A binder for this site on an archaeal thioredoxin family protein faced a mixed chemical problem. A short helix and its flanking loops placed greasy side chains right beside charged ones and exposed backbone groups. Covering the greasy parts meant displacing water from their polar neighbours, which is costly unless those groups find new partners.

The target sequence was: MTKPKVTVFTMPQCPKCPAAKELVKQVGESLDIDIEEVDIKEDMVKGLQFGVASTPSVAVNEKLISRGEVPDREELIAQIKRAIG

The starting design, a 92-residue minibinder, was: GKRIKKVYKKAKKKKKMYDSGNPEKVEKEMQKMVKKMSKKKLKKLNKAGKKADEVKEDLSEEAFEKFFEKNEDLKDFNEEEQLLFILYILIL

The two are predicted to dock like this:
Amino acid sequence: MTKPKVTVFTMPQCPKCPAAKELVKQVGESLDIDIEEVDIKEDMVKGLQFGVASTPSVAVNEKLISRGEVPDREELIAQIKRAIG
Amino acid sequence: GKRIKKVYKKAKKKKKMYDSGNPEKVEKEMQKMVKKMSKKKLKKLNKAGKKADEVKEDLSEEAFEKFFEKNEDLKDFNEEEQLLFILYILIL
């Protein structure tokens, strides 16, 4: 069993980013995950390596599950459970 | 300098494709470009990205030309690497 990493890609002046971060935090309270937040203005390369050009974006391990929007809660949970195995 | 004009024009064309068509395709193209870059150039790309506020107020060809002339870290970037930087800043 592996512990999935969930990455939230943000940047300054991102109105929807707080909601995405809160959603991921809430999901992490019930599922055993590592949470990483990446500011793509500070780490342009990591954003590019994941194929991120808009925020918020959320990845489970290396797979983007939402691009430029807050992910659907149930879809996020489903993707995390798939990554656990 | 002299190559930035051509690269900037190409970047603007891809930005239009991003805005009006298939943003995921453009994102995947940029992902492939960054995958080819050496670790040393990736560090330089990040350092330049942190300074990009100098260009974001204008986003003109001239602003990018001045930015590239001013930043020693970008001196050895080839046309593809220059394209990647300009395009990403235009999208952000």

Every structure and outcome here was computed, with no laboratory measurement of affinity behind it. A script chose the substitutions, and each mutant was built from and compared with the best design so far, the incumbent.

In the starting model, the target's helix presented Met44, Val45, Leu48 and Gln49. It was preceded by a loop carrying Lys41, Glu42 and Asp43, and followed by one carrying Gly51, Val52 and Ala53. The binder's second helix lay over the later part of this stretch and reached the target's Arg67, its third helix covered the charged loop, Met44 and Val45, and its fifth met Met44, Leu48 and the second loop.

The first mutant combined p.Tyr18Leu and p.Asn46His, and predicted affinity fell. In the binder's first helix, leucine touched the target's Ala53 as tyrosine had. In the third helix, Asn46 had hydrogen-bonded to the target's Asp43 and to the backbone of Met44 and Val45, whereas histidine merely rested against Asp43. The binder's Tyr88 also lost its hold on the target's Val52 and Ala53. The missing hydrogen bonds were a plausible cause, though the paired substitutions could not be separated.

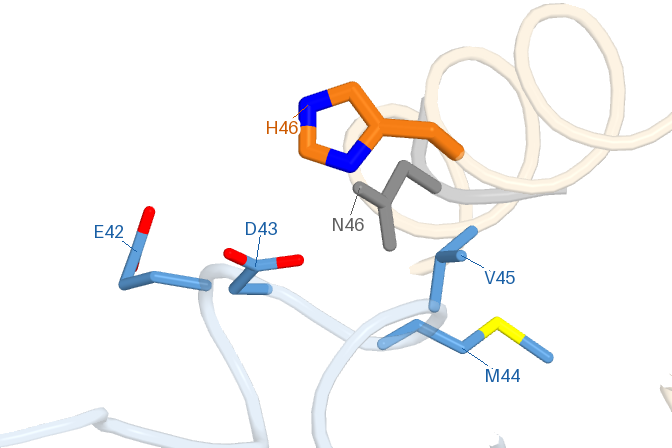
The p.Asn46His substitution beside target Glu42, Asp43, Met44 and Val45, with the old side chain gray, the new one orange and target residues blue. These views use one predicted model apiece and draw its polar contacts as dashes; a bond that most other predictions lack is treated as absent in the text.

With p.Leu45His, predicted affinity stayed about level. The binder's Leu45, in the third helix, had lain against the target's Met44 and Val45, and histidine kept both while reaching Leu48. The wider reach may have been offset by the cost of putting a polar ring on a hydrophobic surface. The starting design remained the incumbent.

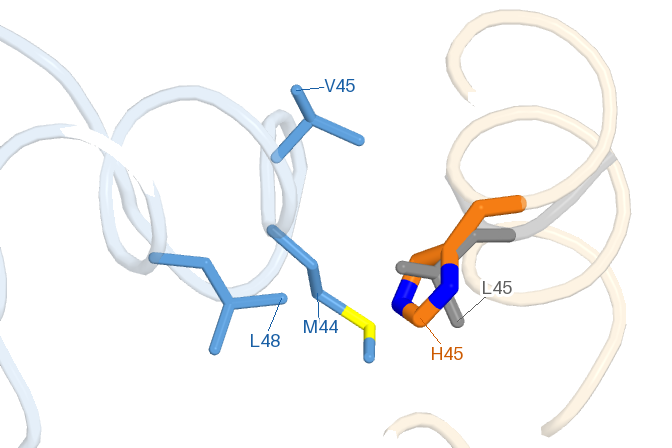
The p.Leu45His substitution with target Met44, Val45 and Leu48.

The substitution p.Leu42Phe was expected neither to help nor to hurt. Both side chains, on the binder's third helix, leaned on the target's Val45, so the larger ring apparently found nothing further to cover. A salt bridge appeared between binder Lys50 and target Glu42, but the mutant was not kept.

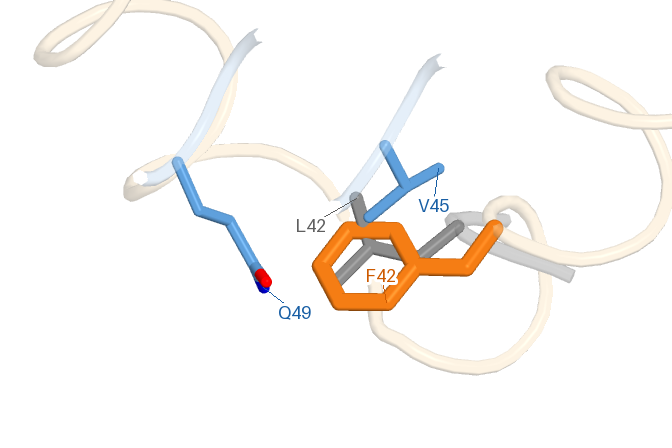
The p.Leu42Phe substitution near target Val45 and Gln49.

Predicted affinity fell with p.Leu45Gln. Glutamine touched the same target residues as leucine, Met44 and Val45, but these hydrocarbon-rich side chains offered its amide no good hydrogen-bonding partner. It probably paid for losing water without the extra reach that had compensated histidine. The same neighbours can make a good or a poor contact, depending on the chemistry.

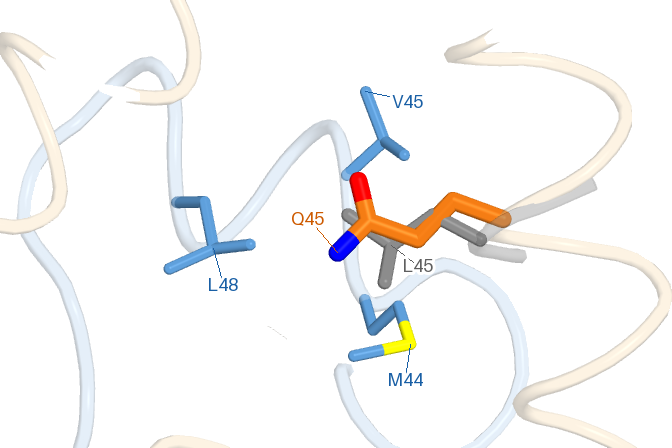
The p.Leu45Gln substitution with target Met44, Val45 and Leu48.

Next came p.Asp53Asn, which raised predicted affinity. On the binder's third helix, Asp53 had formed a salt bridge with the target's Lys41. Asparagine instead lay against that lysine and hydrogen-bonded to its backbone, and the binder's Leu92 also met Lys41, although binder Leu45 and Phe85 slipped off target Met44. Exposed salt bridges are often worth little because water competes for both charges, so a neutral amide holding the backbone may have been the better trade. This mutant became the incumbent.

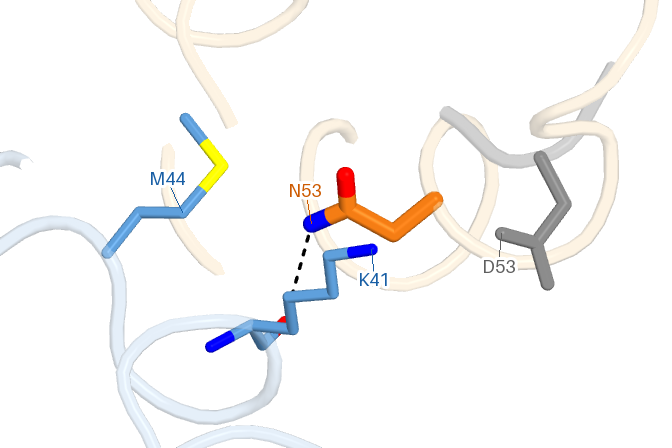
The p.Asp53Asn substitution with target Lys41 and Met44.

The pair p.Lys50Asn and p.Phe85Trp was expected to hurt binding badly. In the incumbent, the binder's Lys50 lay against the target's Glu42 and formed a salt bridge with it, while the shorter, uncharged asparagine only grazed Lys41 and Glu42. On the fifth helix, tryptophan brushed target Met44 as faintly as phenylalanine had. The binder's Asn53 also let go of Lys41. Loosening along the charged loop could account for the drop, but neither substitution could be blamed alone.

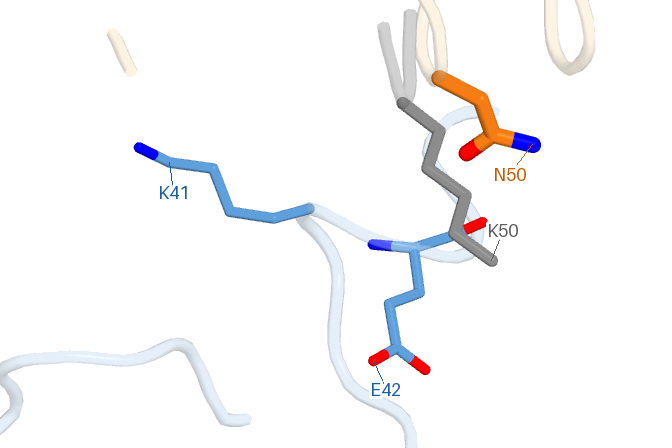
The p.Lys50Asn substitution with target Lys41 and Glu42.

When p.Glu27Leu and p.Leu92Gln were made together, predicted affinity rose. In the binder's second helix, Glu27 had touched the target's Ala53 and formed a salt bridge with Arg67; leucine settled on Gly51, where the lack of a side chain leaves room for close approach. At the binder's C-terminus, Leu92 had touched target Ile40, Lys41 and Ala53, whereas glutamine rested on Lys41 and hydrogen-bonded to it. Binder Leu45 and Phe85 regained target Met44, and Tyr88 reached Gly47, while some contacts from the first two helices lapsed. Tighter seating on the target's helix may have mattered most. Both substitutions entered the incumbent, with their separate contributions unknown.

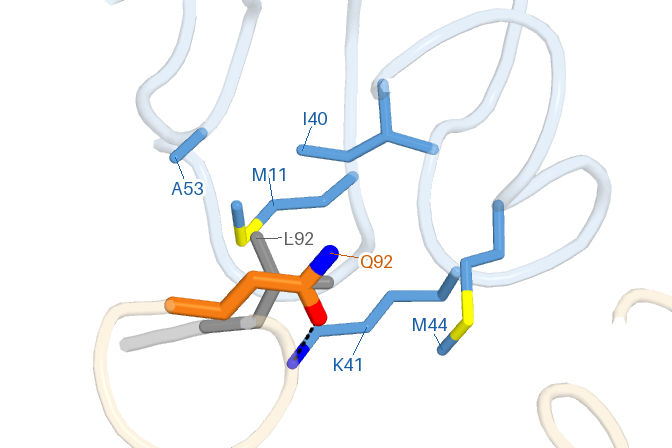
The p.Leu92Gln substitution among target Met11, Ile40, Lys41, Met44 and Ala53.

A mutant carrying p.Asn46His and p.Ile91Tyr lost a great deal of predicted affinity. The binder's Asn46 had held its hydrogen bonds to target Asp43, Met44 and Val45, and Ile91, on the fifth helix, had touched Ala53. The mutant could not be placed reliably on the target, so there were no new contacts to read. Histidine at this position had now featured in two setbacks, each time with a companion substitution.

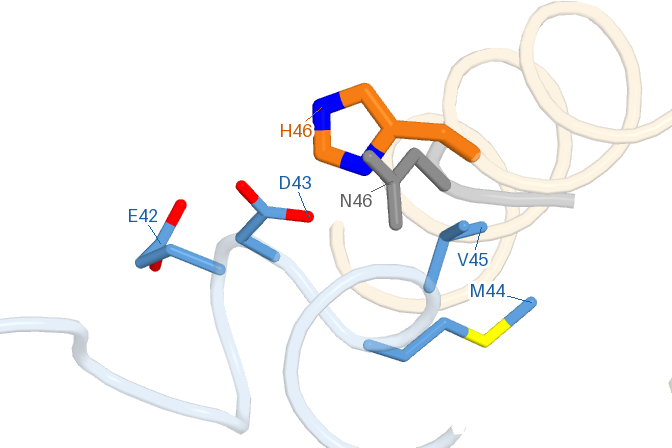
The p.Asn46His substitution beside target Glu42, Asp43, Met44 and Val45.

Predicted affinity dropped sharply with p.Gln92Trp. The binder's terminal glutamine had touched and hydrogen-bonded to the target's Lys41. Tryptophan spread over Met11, Ile40 and Ala53, bonding to Lys41 through its own backbone. Meanwhile binder Leu27 and Gln31 left target Gly51, and binder Asn53 no longer lay against Lys41. The bulky ring seemed to have won its contacts by shifting the rest of the binder out of a better position.

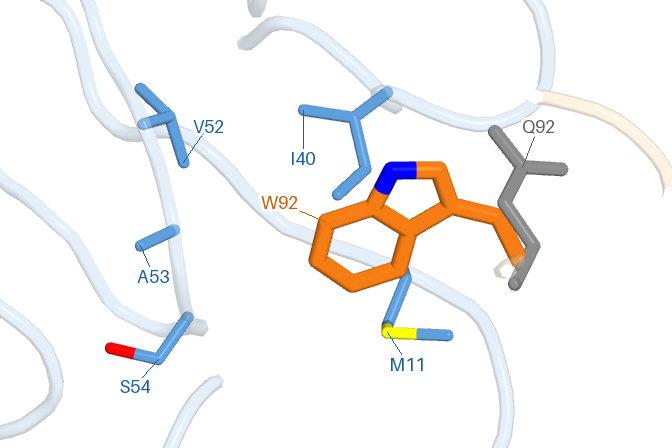
The p.Gln92Trp substitution, with the old binder overlaid on the new pose, among target Met11, Ile40, Val52, Ala53 and Ser54.

Combining p.Leu42Ile with p.Leu84Val also brought a large fall in predicted affinity. Binder position 42 still touched the target's Val45, position 84 on the fifth helix still touched Leu48, and only binder Val34's contact with target Gln49 disappeared. The contacts did little to explain so large a change. Both new residues were beta-branched, a shape that helices accommodate less readily than leucine, which may have contributed.

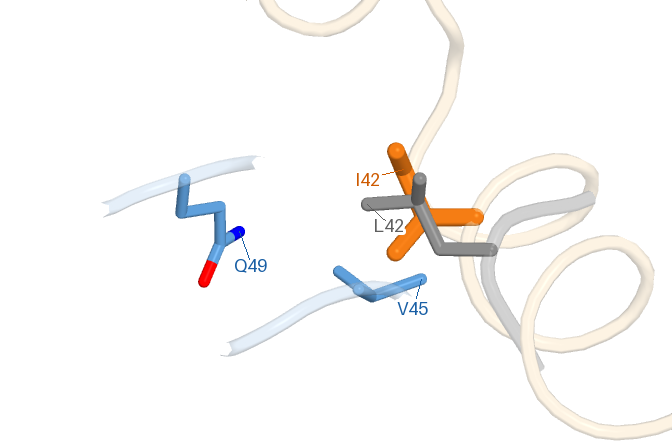
The p.Leu42Ile substitution near target Val45 and Gln49.

The substitution p.Leu45Phe was expected to help. Phenylalanine kept leucine's contacts with the target's Met44 and Val45 and added Leu48, although binder Gln92 lost its hydrogen bond to target Lys41. This suggested a consistent reading of binder position 45: glutamine brought polarity without reach, histidine brought both, and phenylalanine brought reach with a nonpolar face suited to the patch. The mutant took over as incumbent.

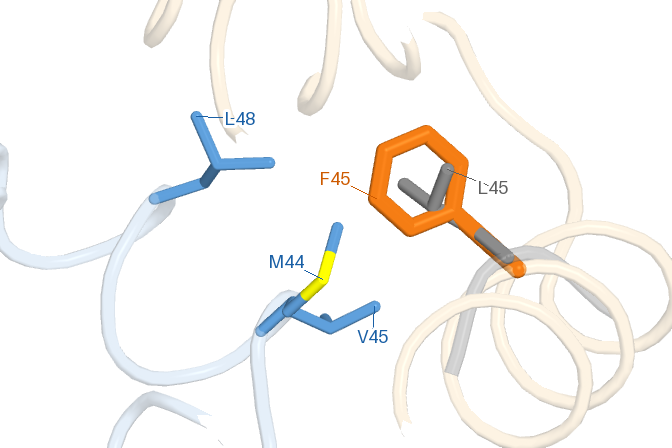
The p.Leu45Phe substitution with target Met44, Val45 and Leu48.

With p.Asn46Ile alone, predicted affinity plunged. The binder's hydrogen bonds to the target's Asp43 and the Met44 and Val45 backbone could not be made by isoleucine, and no trustworthy bound arrangement emerged. Backbone NH groups at the start of a helix lack partners within that helix, and an asparagine oxygen can cap them. Such capping was a likely role for Asn46, and the earlier results suggested that histidine's ring could not reproduce the geometry.

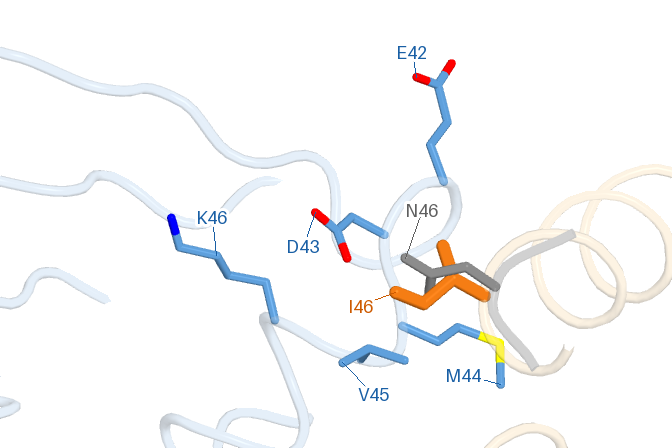
The p.Asn46Ile variant overlaid on the earlier design's pose, beside target Glu42, Asp43, Met44, Val45 and Lys46.

A steep decline in predicted affinity followed p.Phe85Ile. The binder's Phe85 had rested on the target's Met44, but isoleucine made no lasting contact with the target. The binder's Tyr88 also lost Gly47 and traded its hydrogen bond to the Val52 backbone for one to the Ile40 backbone. The phenyl ring therefore seemed to help position the fifth helix as well as cover the methionine.

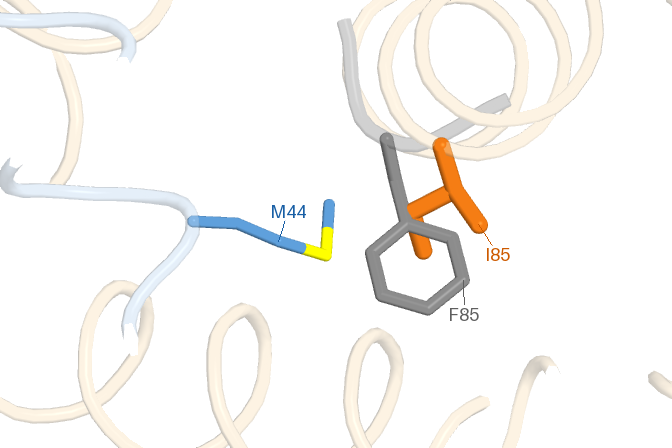
The p.Phe85Ile substitution with target Met44.

Together, p.Val34Asn and p.Asn46Glu were expected to hurt severely. The binder's Val34, on the second helix, had covered the target's Leu48 and Gln49, and Asn46 had held the start of the target's helix. The mutant yielded no dependable model of the complex. An amide against Leu48 and a negative charge beside Asp43 were both plausible liabilities, and their effects could not be disentangled.

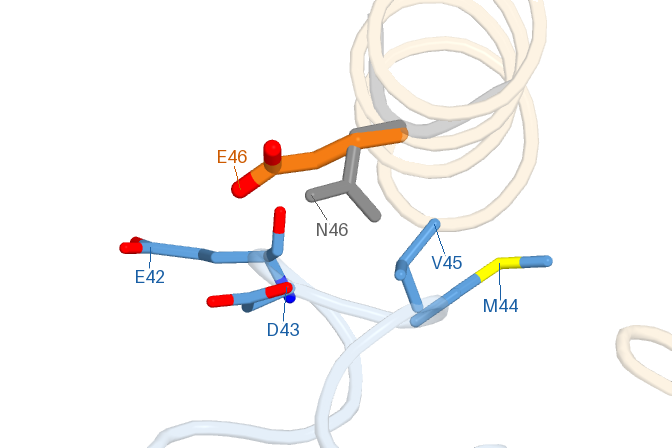
The p.Asn46Glu variant overlaid on the earlier design's pose, beside target Glu42, Asp43, Met44 and Val45.

For p.Leu84Val with p.Tyr88His, predicted affinity was far lower. Valine scarcely reached the target's Leu48, on which leucine had rested. The binder's Tyr88 had spanned target Met44, Gly47, Leu48, Val52 and Ala53 and hydrogen-bonded to the Val52 backbone, but histidine kept only Met44 and Leu48. Binder Phe85 and Ile89 lost Met44 too. Shrinking both side chains probably left the fifth helix poorly seated, though their shares were unresolved.

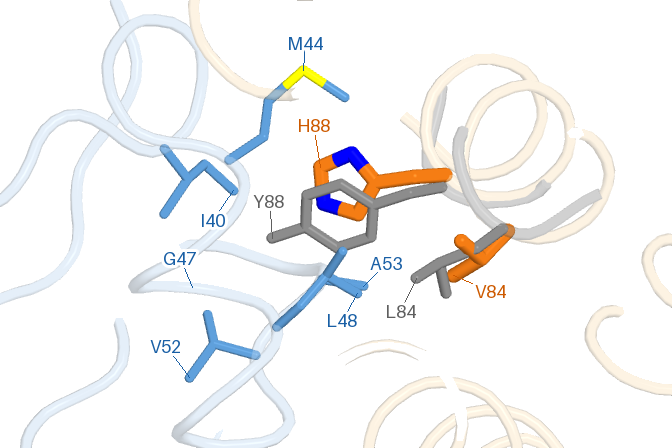
The p.Tyr88His and p.Leu84Val substitutions among target Ile40, Met44, Gly47, Leu48, Val52 and Ala53.

The substitution p.Leu84Trp lowered predicted affinity greatly. Where the binder's leucine had sat on the target's Leu48, tryptophan found no stable contact despite its size. Along with the two valine-containing mutants, this hinted that the position called for a particular length and shape of side chain.

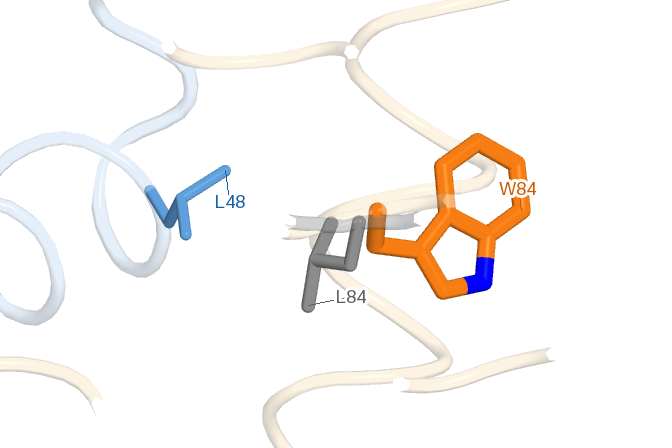
The p.Leu84Trp substitution with target Leu48.

The best design overall was thus the incumbent carrying p.Glu27Leu, p.Leu45Phe, p.Asp53Asn and p.Leu92Gln. Its predicted affinity was far above that of the start, and its interface was modelled with confidence.

Its sequence was: GKRIKKVYKKAKKKKKMYDSGNPEKVLKEMQKMVKKMSKKKLKKFNKAGKKANEVKEDLSEEAFEKFFEKNEDLKDFNEEEQLLFILYILIQ

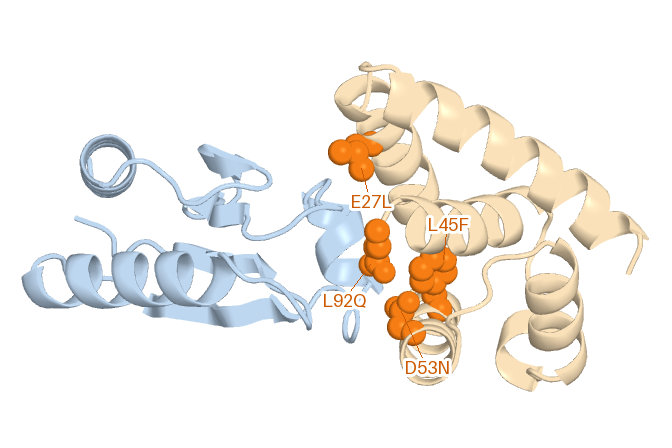
The whole final complex, with the target pale blue, the binder pale orange and side chains that differ from the start as orange spheres.

The predictions favored a binder that covered the target's Met44, Val45 and Leu48 with well-fitted hydrophobic side chains: phenylalanine at binder positions 45 and 85, leucine at 84, and either leucine or phenylalanine at 42. Around the target's charged loop they favored neutral amides that could engage backbone, above all binder Asn46 at the start of the target's helix and Asn53 at Lys41. Support for binder Tyr88 bridging to the Val52 backbone, Val34 on Leu48, Lys50 by Glu42, Leu27 on Gly51 and Gln92 by Ile40 and Lys41 rested largely on paired substitutions and was less certain. The predictions argued against replacing binder Asn46, putting a polar amide at 45, shrinking 85 to isoleucine, or crowding tryptophan into 84 or 92.